# Mutating a minibinder against 3-dehydroquinate dehydratase

The target was a bacterial 3-dehydroquinate dehydratase.

Target sequence: MEQRLNILVVHGPNLNLLGQRDRDKYGSLTLGEINEQIRLHAAQLGVEVAFFQSNHEGALIDYFQLETSRAADGVLLNPGALIRYAYSFRQALVDLGKPVMEVHMSDIAKTGVNKQINVLDDVRVGQVCGLKEQSYYEGLQQLVAYILQQRA

Starting binder: SLSPEEKKEQVKKGRAAFKEAITGYYGQIKLVDKLDDKELSAKLRAEANAGLLKAVIILNAILQANSQ

Modelled complex:
């Protein structure tokens, strides 16, 4: 029996375009470069990561239903705009039943429309926003800390 | 040298200590986000996250060693 925590790193719609977007808001790194940095940080923490990105809500739902996803220990999630309307996506995370750390590269409290709506508020265990790619690194670290505290 | 019982007690104390350290760093991160001084807030946040990283690494190693 072991061993390393396994974290799903999941990116929602439009995040495949990182590196081609407003650098002041999203930084200059591509999604692939961000995933590589997340992998390095995970290795430092002693945990394993798996990466998935989709522009399709249904594909994200199907991903969480996979047997391998159900075996994971937690989810590091940048849901993008899905937080404003995607109740079916929310239900997929509820049904998965794993800790979810929500991250955003931008400061979602100060930008966008319908800023009061986040369908994940009562699902997530934490949130890191507005730090560009650092949101992922801090979010991963905090998610791992949360899981380890639950198991200690 | 320590007895098996003494070693088990030291591991238990270590787990508790690092669990408390993690709780403290979480609290510090939340508090510094409320500071008006953005440069000070960023510096203190970075220090808290560095401490959290070390505590997480050590606690994870303790838990993995005890799962064998």
């Amino acid at each position: 029996m072991e061993q390393r925590l396994n974290i799903l790193v999941v990116h929602g719609p439009n995040l495949n375009l990182l590196g081609q977007r407003d650098r002041d808001k999203y930084g200059s790194l591509t999604l692939g470069e961000i995933n590589e940095q997340i992998r390095l940080h995970a290795a430092q923490l002693g945990v394993e990561v798996a990466f998935f990105q989709s522009n399709h809500e249904g594909a994200l739902i199907d991903y969480f239903q996979l047997e391998t996803s159900r075996a994971a220990d937690g989810v590091l999630l940048n849901p993008g705009a899905l937080i404003r309307y995607a109740y079916s996506f929310r239900q997929a995370l509820v049904d998965l039943g794993k800790p979810v750390m929500e991250v955003h590269m931008s400061d979602i409290a100060k930008t966008g429309v319908n800023k009061q709506i986040n369908v994940l508020d009562d699902v997530r265990v934490g949130q890191v926003c507005g730090l560009k790619e650092q949101s992922y690194y801090e979010g991963l670290q905090q998610l791992v800390a949360y899981i380890l505290q639950q198991r200690a | 040298s320590l007895s098996p019982e003494e070693k088990k007690e030291q591991v238990k104390k270590g787990r508790a200590a690092f669990k408390e350290a993690i709780t403290g760093y979480y609290g510090q991160i939340k508090l510094v986000d409320k500071l008006d001084d953005k440069e000070l807030s960023a510096k203190l946040r970075a220090e808290a996250n560095a401490g959290l990283l070390k505590a997480v690494i050590i606690l994870n190693a303790i838990l993995q060693a005890n799962s064998q």

All structures and mutation effects described here were computed predictions, not measurements.

1. The first candidate carried I57V, in the binder's second helix, where isoleucine rested against the target's Q44 and L45. It ranked about level with the starting design, which stayed on as the current lead. Valine, one carbon shorter, only grazed those two residues, so close packing at this spot seemed to matter little.

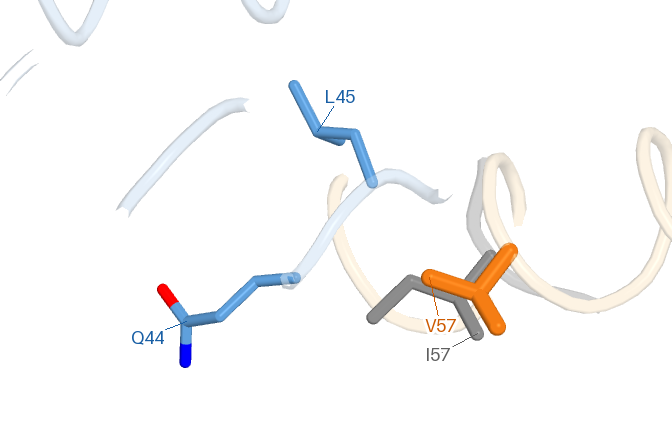
I57V beside target Q44 and L45, with the old side chain in gray, the new one in orange and target residues in blue. The close-ups each come from a single predicted structure, whose polar contacts are dashed; the text goes by what most predictions agree on, which may be fewer bonds.

2. Next came L52F, also in the second helix, at a leucine that lay against target Q141. This candidate was predicted to bind more tightly and became the current lead. Phenylalanine kept Q141 and also reached target A145, probably because a broad ring can cover the surface that a small alanine leaves open. Elsewhere, binder F18 met A145 too, and binder R15 gained hydrogen bonds to the target backbone at L148 and R151, while a few contacts, including the bond from binder T23 to target Q149, were lost.

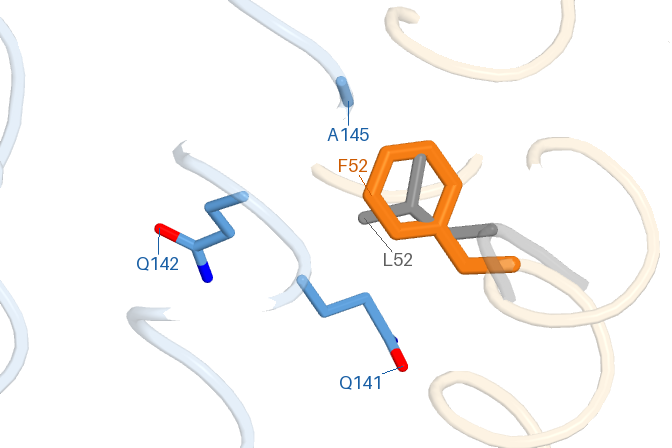
L52F with target Q141, Q142 and A145.

3. In the first helix, Y25Q replaced a tyrosine that both leaned on target Q142 and formed a hydrogen bond with it. The mutation was predicted to weaken binding greatly and was dropped. The binder could no longer be placed reliably on the target. Glutamine can also form hydrogen bonds, so the missing ingredient may have been the bulk or reach of the aromatic ring.

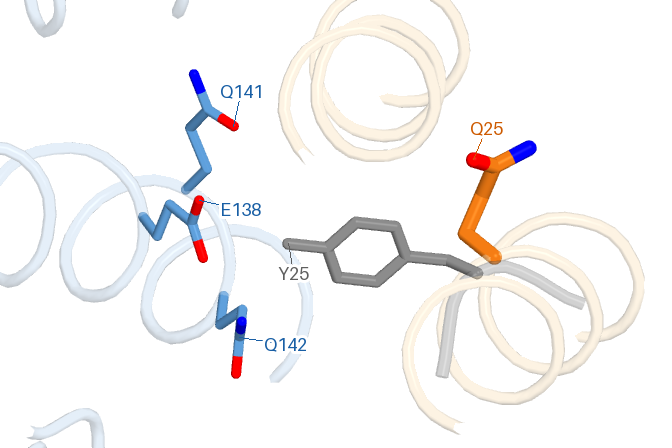
Y25Q with target E138, Q141 and Q142.

4. This candidate combined G14V and R15I in the first helix with K54I in the second. G14 and K54 had no lasting contact with the target, whereas R15 lay along target R151 and A152 and hydrogen-bonded to their backbone and that of L148. It ranked far higher, and all three mutations joined L52F in the current lead. Yet I15 merely brushed A152, and V14 and I54 stayed off the interface. Binder K19 settled against target Q149 and A152, while binder Y25 lost its hydrogen bond to target Q142. These contacts did not readily explain so large a gain. Replacing a flexible glycine might have steadied the helix, but no single mutation could be credited.

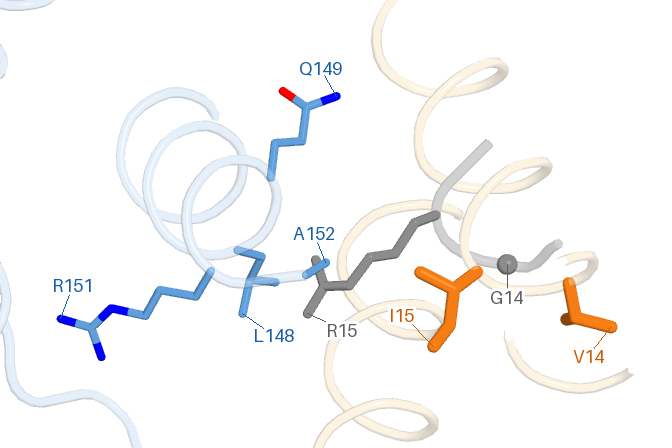
R15I and G14V, shown with target L148, Q149, R151 and A152.

5. I22A trimmed a first-helix isoleucine that made only glancing contact with target A145 and Q149. The candidate was predicted to bind much more weakly than the current lead and was set aside. No dependable arrangement of the complex emerged. Given how light the old contacts were, the side chain may have served mainly to fill space and support the binder's own helices.

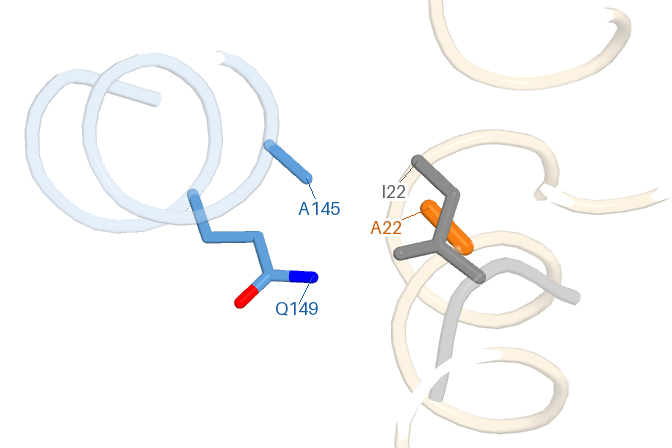
I22A with target A145 and Q149.

6. I22A then appeared alongside I15R and G24E, all in the first helix. In the current lead, I15 skimmed target A152, I22 skimmed A145 and Q149, and G24 had no regular partner on the target. The combination ranked far lower and was not kept. The binder shifted position, with R15 forming a salt bridge to target E2 and A22 sitting against A145 and Q149, while binder F52 lost target Q142 and binder V56 lost target V144. I22A was a plausible cause, given its effect alone, although the other mutations could have contributed.

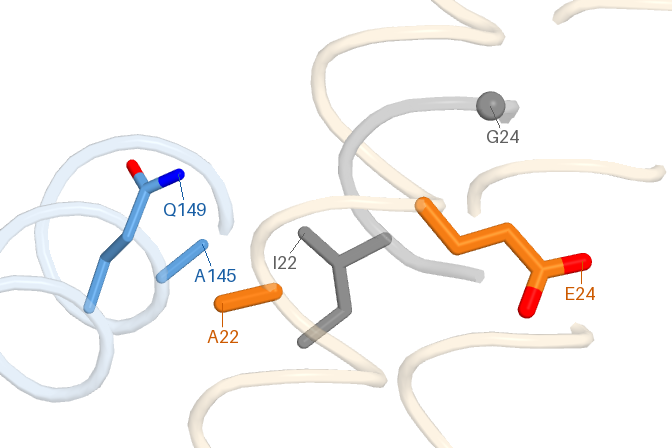
I22A and G24E, shown with target A145 and Q149.

7. V11N put a polar amide in place of a first-helix valine that had no consistent contact with the target. Predicted binding was much weaker, so valine stayed. N11 made no steady contact either, but binder K19 and T23 lost their hydrogen bonds to target Q149, and binder I15 and F18 gained packing contacts. Asparagine is a poor helix former and offers little hydrophobic surface, so the cost may have arisen within the binder's fold.

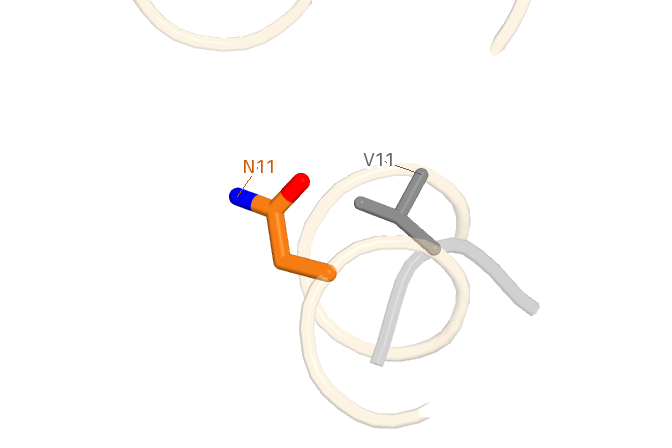
V11N on the binder, with no target residue near enough to be drawn.

8. In the second helix, N49Y changed an asparagine that nestled against target E138 and hydrogen-bonded to both E138 and Q141. This candidate ranked far below the current lead and went no further. It had no trustworthy placement from which to read new contacts. A likely explanation was that the site suited a compact polar group, and that tyrosine was too large to fit or to reproduce the amide's bonds.

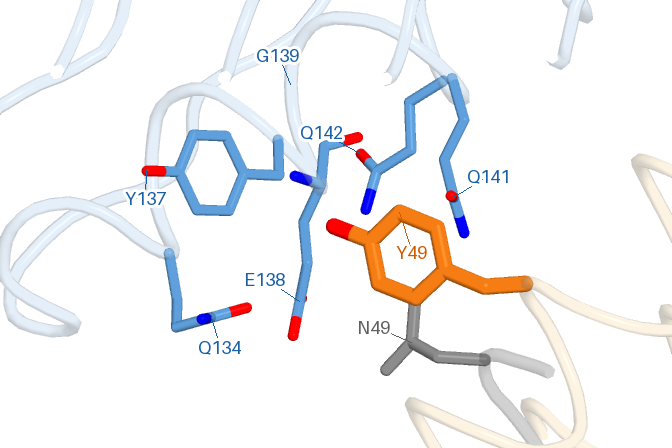
N49Y overlaid on the earlier design's pose, among target residues including Y137, E138, Q141 and Q142.

9. E5A removed a negative charge near the start of the first helix, where glutamate had no persistent contact with the target. Predicted binding was essentially unchanged, and the current lead was retained. Alanine likewise stayed clear of the target. Both residues sit comfortably in helices, which probably made the exchange easy to absorb.

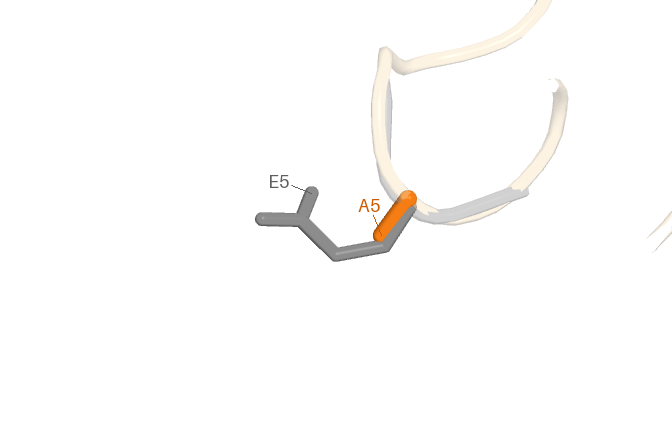
E5A on the binder, with no target residue within drawing range.

10. F52L restored the original leucine where phenylalanine now spanned target Q141, Q142 and A145. The reversal was predicted to weaken binding sharply, and F52 was kept. Leucine reached only Q141, and new target contacts from binder I22 and Y26 evidently did not compensate. The ring had now been favored in two sequence backgrounds, supporting the idea that its wider coverage of this target helix mattered.

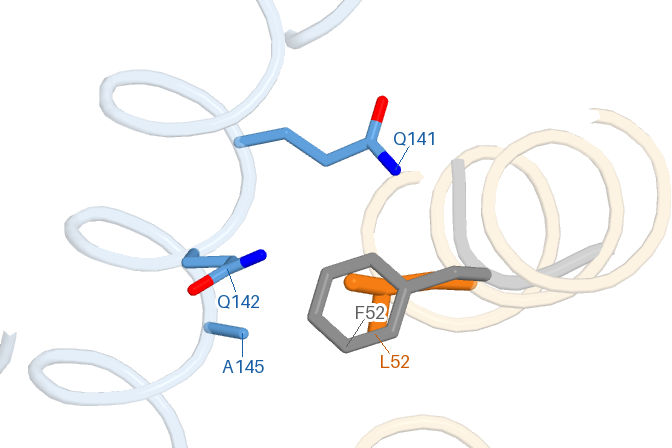
F52L with target Q141, Q142 and A145.

11. I22V returned to the first-helix isoleucine that lightly touched target A145 and Q149. This candidate ranked about the same as the current lead and did not replace it. Valine made the same faint contacts, and the contrast with alanine suggested that a branched hydrophobic side chain supplied enough bulk. Binder N49 also lost its hydrogen bonds to target Q141 as other contacts formed, so those particular bonds appeared not to be essential.

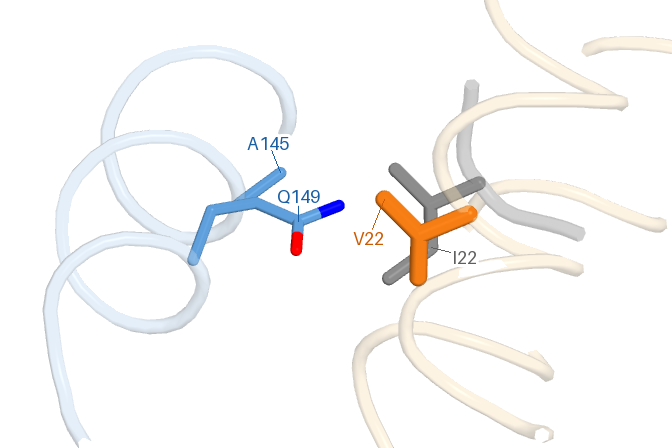
I22V with target A145 and Q149.

12. L59M altered a second-helix leucine that pressed against target L148. It was predicted to bind about as tightly as the current lead, which stayed in place. Methionine, also hydrophobic and similar in size, preserved the L148 contact. Binder K19 and T23 lost their hydrogen bonds to target Q149, just as with V11N, which made those losses an unlikely explanation for that earlier drop.

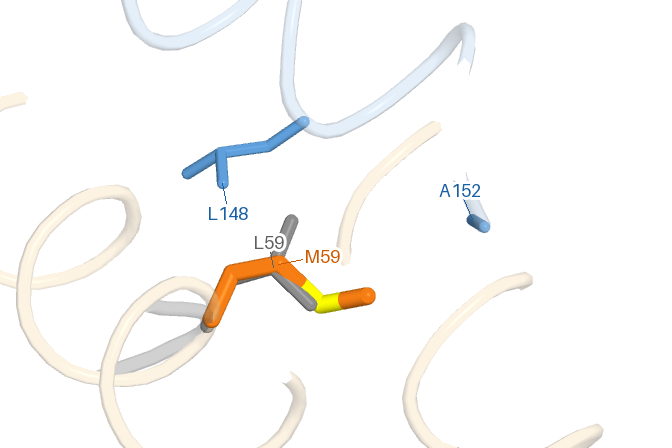
L59M with target L148 and A152.

13. Back in the first helix, K19Q replaced a lysine that lay across target Q149 and A152 and used its backbone to hydrogen-bond to Q149. The ranking hardly moved, and the mutation was not carried forward. Glutamine still rested on Q149, but the A152 contact and the hydrogen bond disappeared, as did the bond from binder T23 to Q149. Neither the positive charge nor these bonds seemed to contribute much.

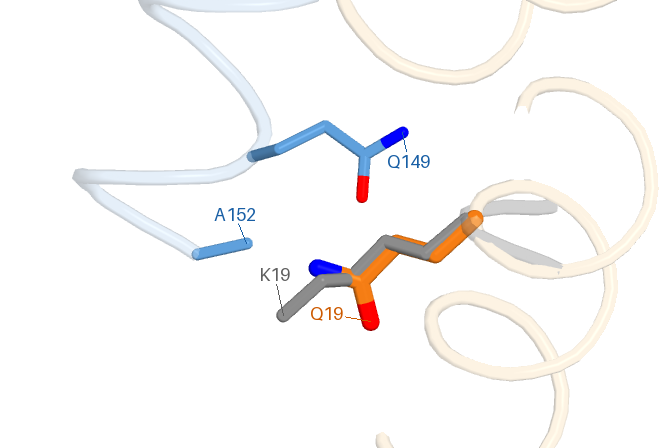
K19Q with target Q149 and A152.

14. Y26T, R45H and V56L arrived together. In the first helix, Y26 contacted target Q142. In the second, R45 formed a salt bridge with target E138, and V56 sat among target L45, V144 and A145. Much weaker binding was predicted, and the current lead stood. The candidate had no convincing bound position. Threonine removed a ring, histidine was shorter than arginine and probably uncharged, and leucine might have crowded a snug hydrophobic site, but their effects could not be separated.

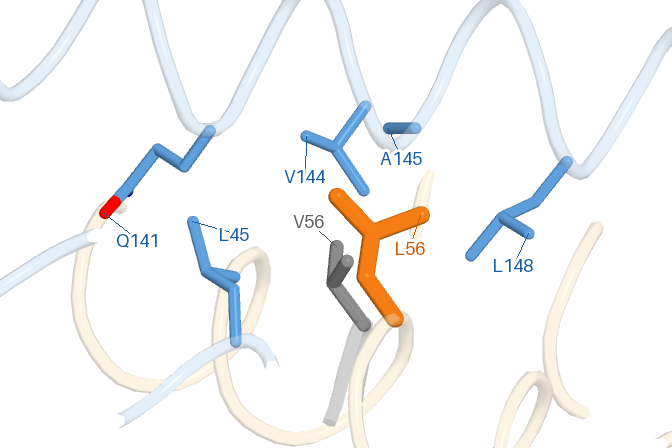
V56L overlaid on the earlier design's pose, with target L45, Q141, V144, A145 and L148.

15. Toward the end of the second helix, L63P replaced a leucine that covered target L148 and A152. The candidate ranked far lower and was discarded. Its position on the target was left uncertain. Proline lacks the backbone hydrogen that a helix uses for bonding, so it probably distorted this segment as well as removing leucine's hydrophobic reach.

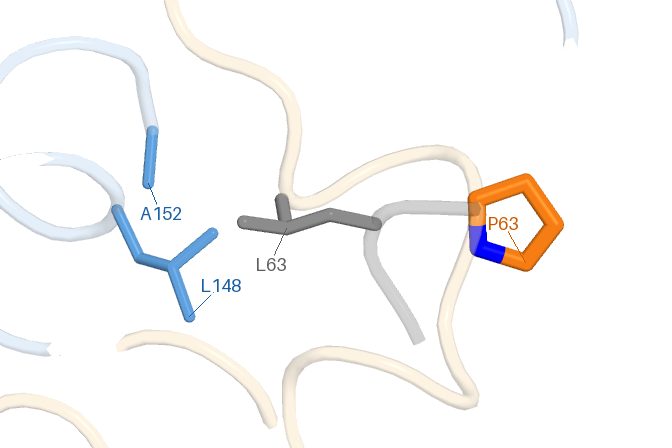
L63P overlaid on the earlier design's pose, with target L148 and A152.

16. R45S changed only the second-helix arginine that paired with the negative charge of target E138. It was predicted to weaken binding substantially, so arginine remained. Serine made no stable contact with the target, and binder L63 lost target A152, although binder K19, L53 and N60 picked up contacts. The simplest reading was that the salt bridge mattered, and that serine had neither the length nor the charge to replace it.

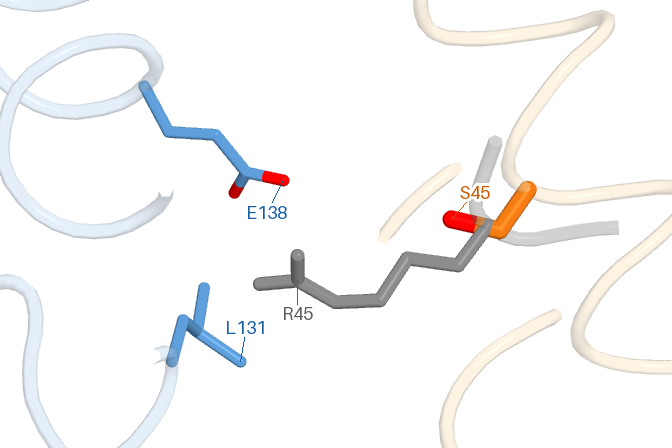
R45S with target L131 and E138.

17. Y26L and D33N in the first helix were combined with I54T in the second. Of the old residues, only Y26 steadily touched the target, at Q142. This candidate was predicted to bind far more weakly, and none of its mutations was adopted. The binder moved, bringing L26 against target A145 and Q149 and binder F18 and I22 against target L148, while binder K19 and T23 let go of Q149. Losing the tyrosine ring may have prompted the move, but effects of N33 or T54 on the fold were also possible.

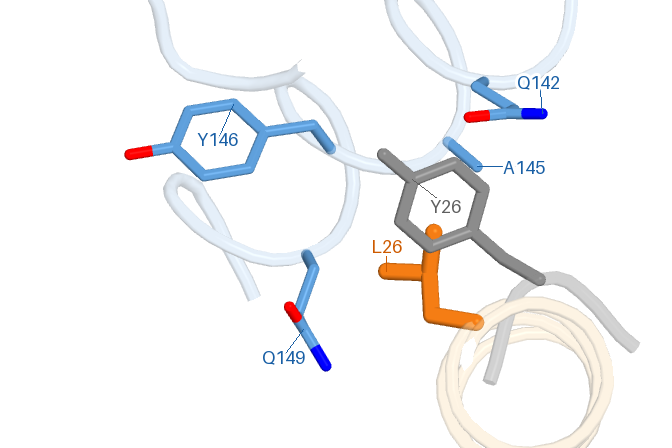
Y26L with the old binder overlaid on the new pose, beside target Q142, A145, Y146 and Q149.

The best design overall was candidate 4, which carried G14V, R15I, L52F and K54I. It ranked far higher than the starting binder, and its interface was predicted with confidence.

Final sequence: SLSPEEKKEQVKKVIAAFKEAITGYYGQIKLVDKLDDKELSAKLRAEANAGFLIAVIILNAILQANSQ

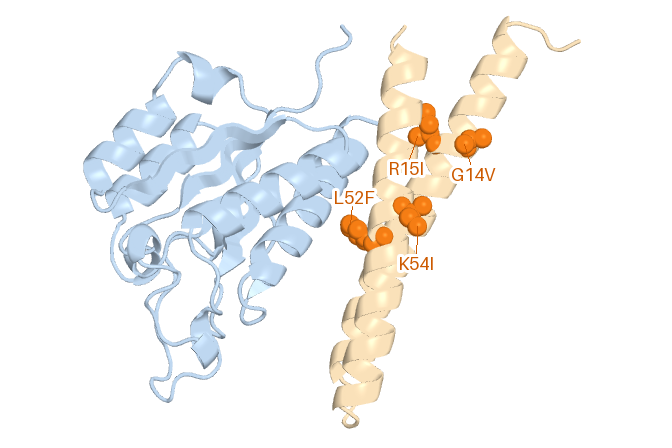
The whole final complex, with the target in pale blue, the binder in pale orange and side chains that differ from the start as orange spheres.

For this target, the predictions favored a binder whose second helix carried most of the interface. At the polar end, they favored a long, positive side chain at binder position 45 to meet target E138, and a compact amide at 49 beside target E138 and Q141. An aromatic ring at 52, covering target Q141, Q142 and A145, was the best-supported single improvement. Farther along, binder L53, V56, I57, L59 and L63 formed a hydrophobic face over target L45, V144, A145 and L148, with binder N60 bonding to the backbone of target L45. Conservative hydrophobic exchanges at 57 and 59 made little difference.

In the binder's first helix, the predictions favored tyrosine at 25, valine at 11 and isoleucine or valine at 22, even where direct contact was slight or absent. Keeping Y26 and V56 looked prudent, though they were only changed in combinations, and V14, I15 and I54 were supported only as a set. Hydrogen bonds to target Q149 appeared dispensable. The predictions argued against removing the salt bridge to target E138, giving up the binder's rings at 25 or 52, shrinking 22 to alanine, or introducing asparagine at 11, a bulky ring at 49 or proline at 63.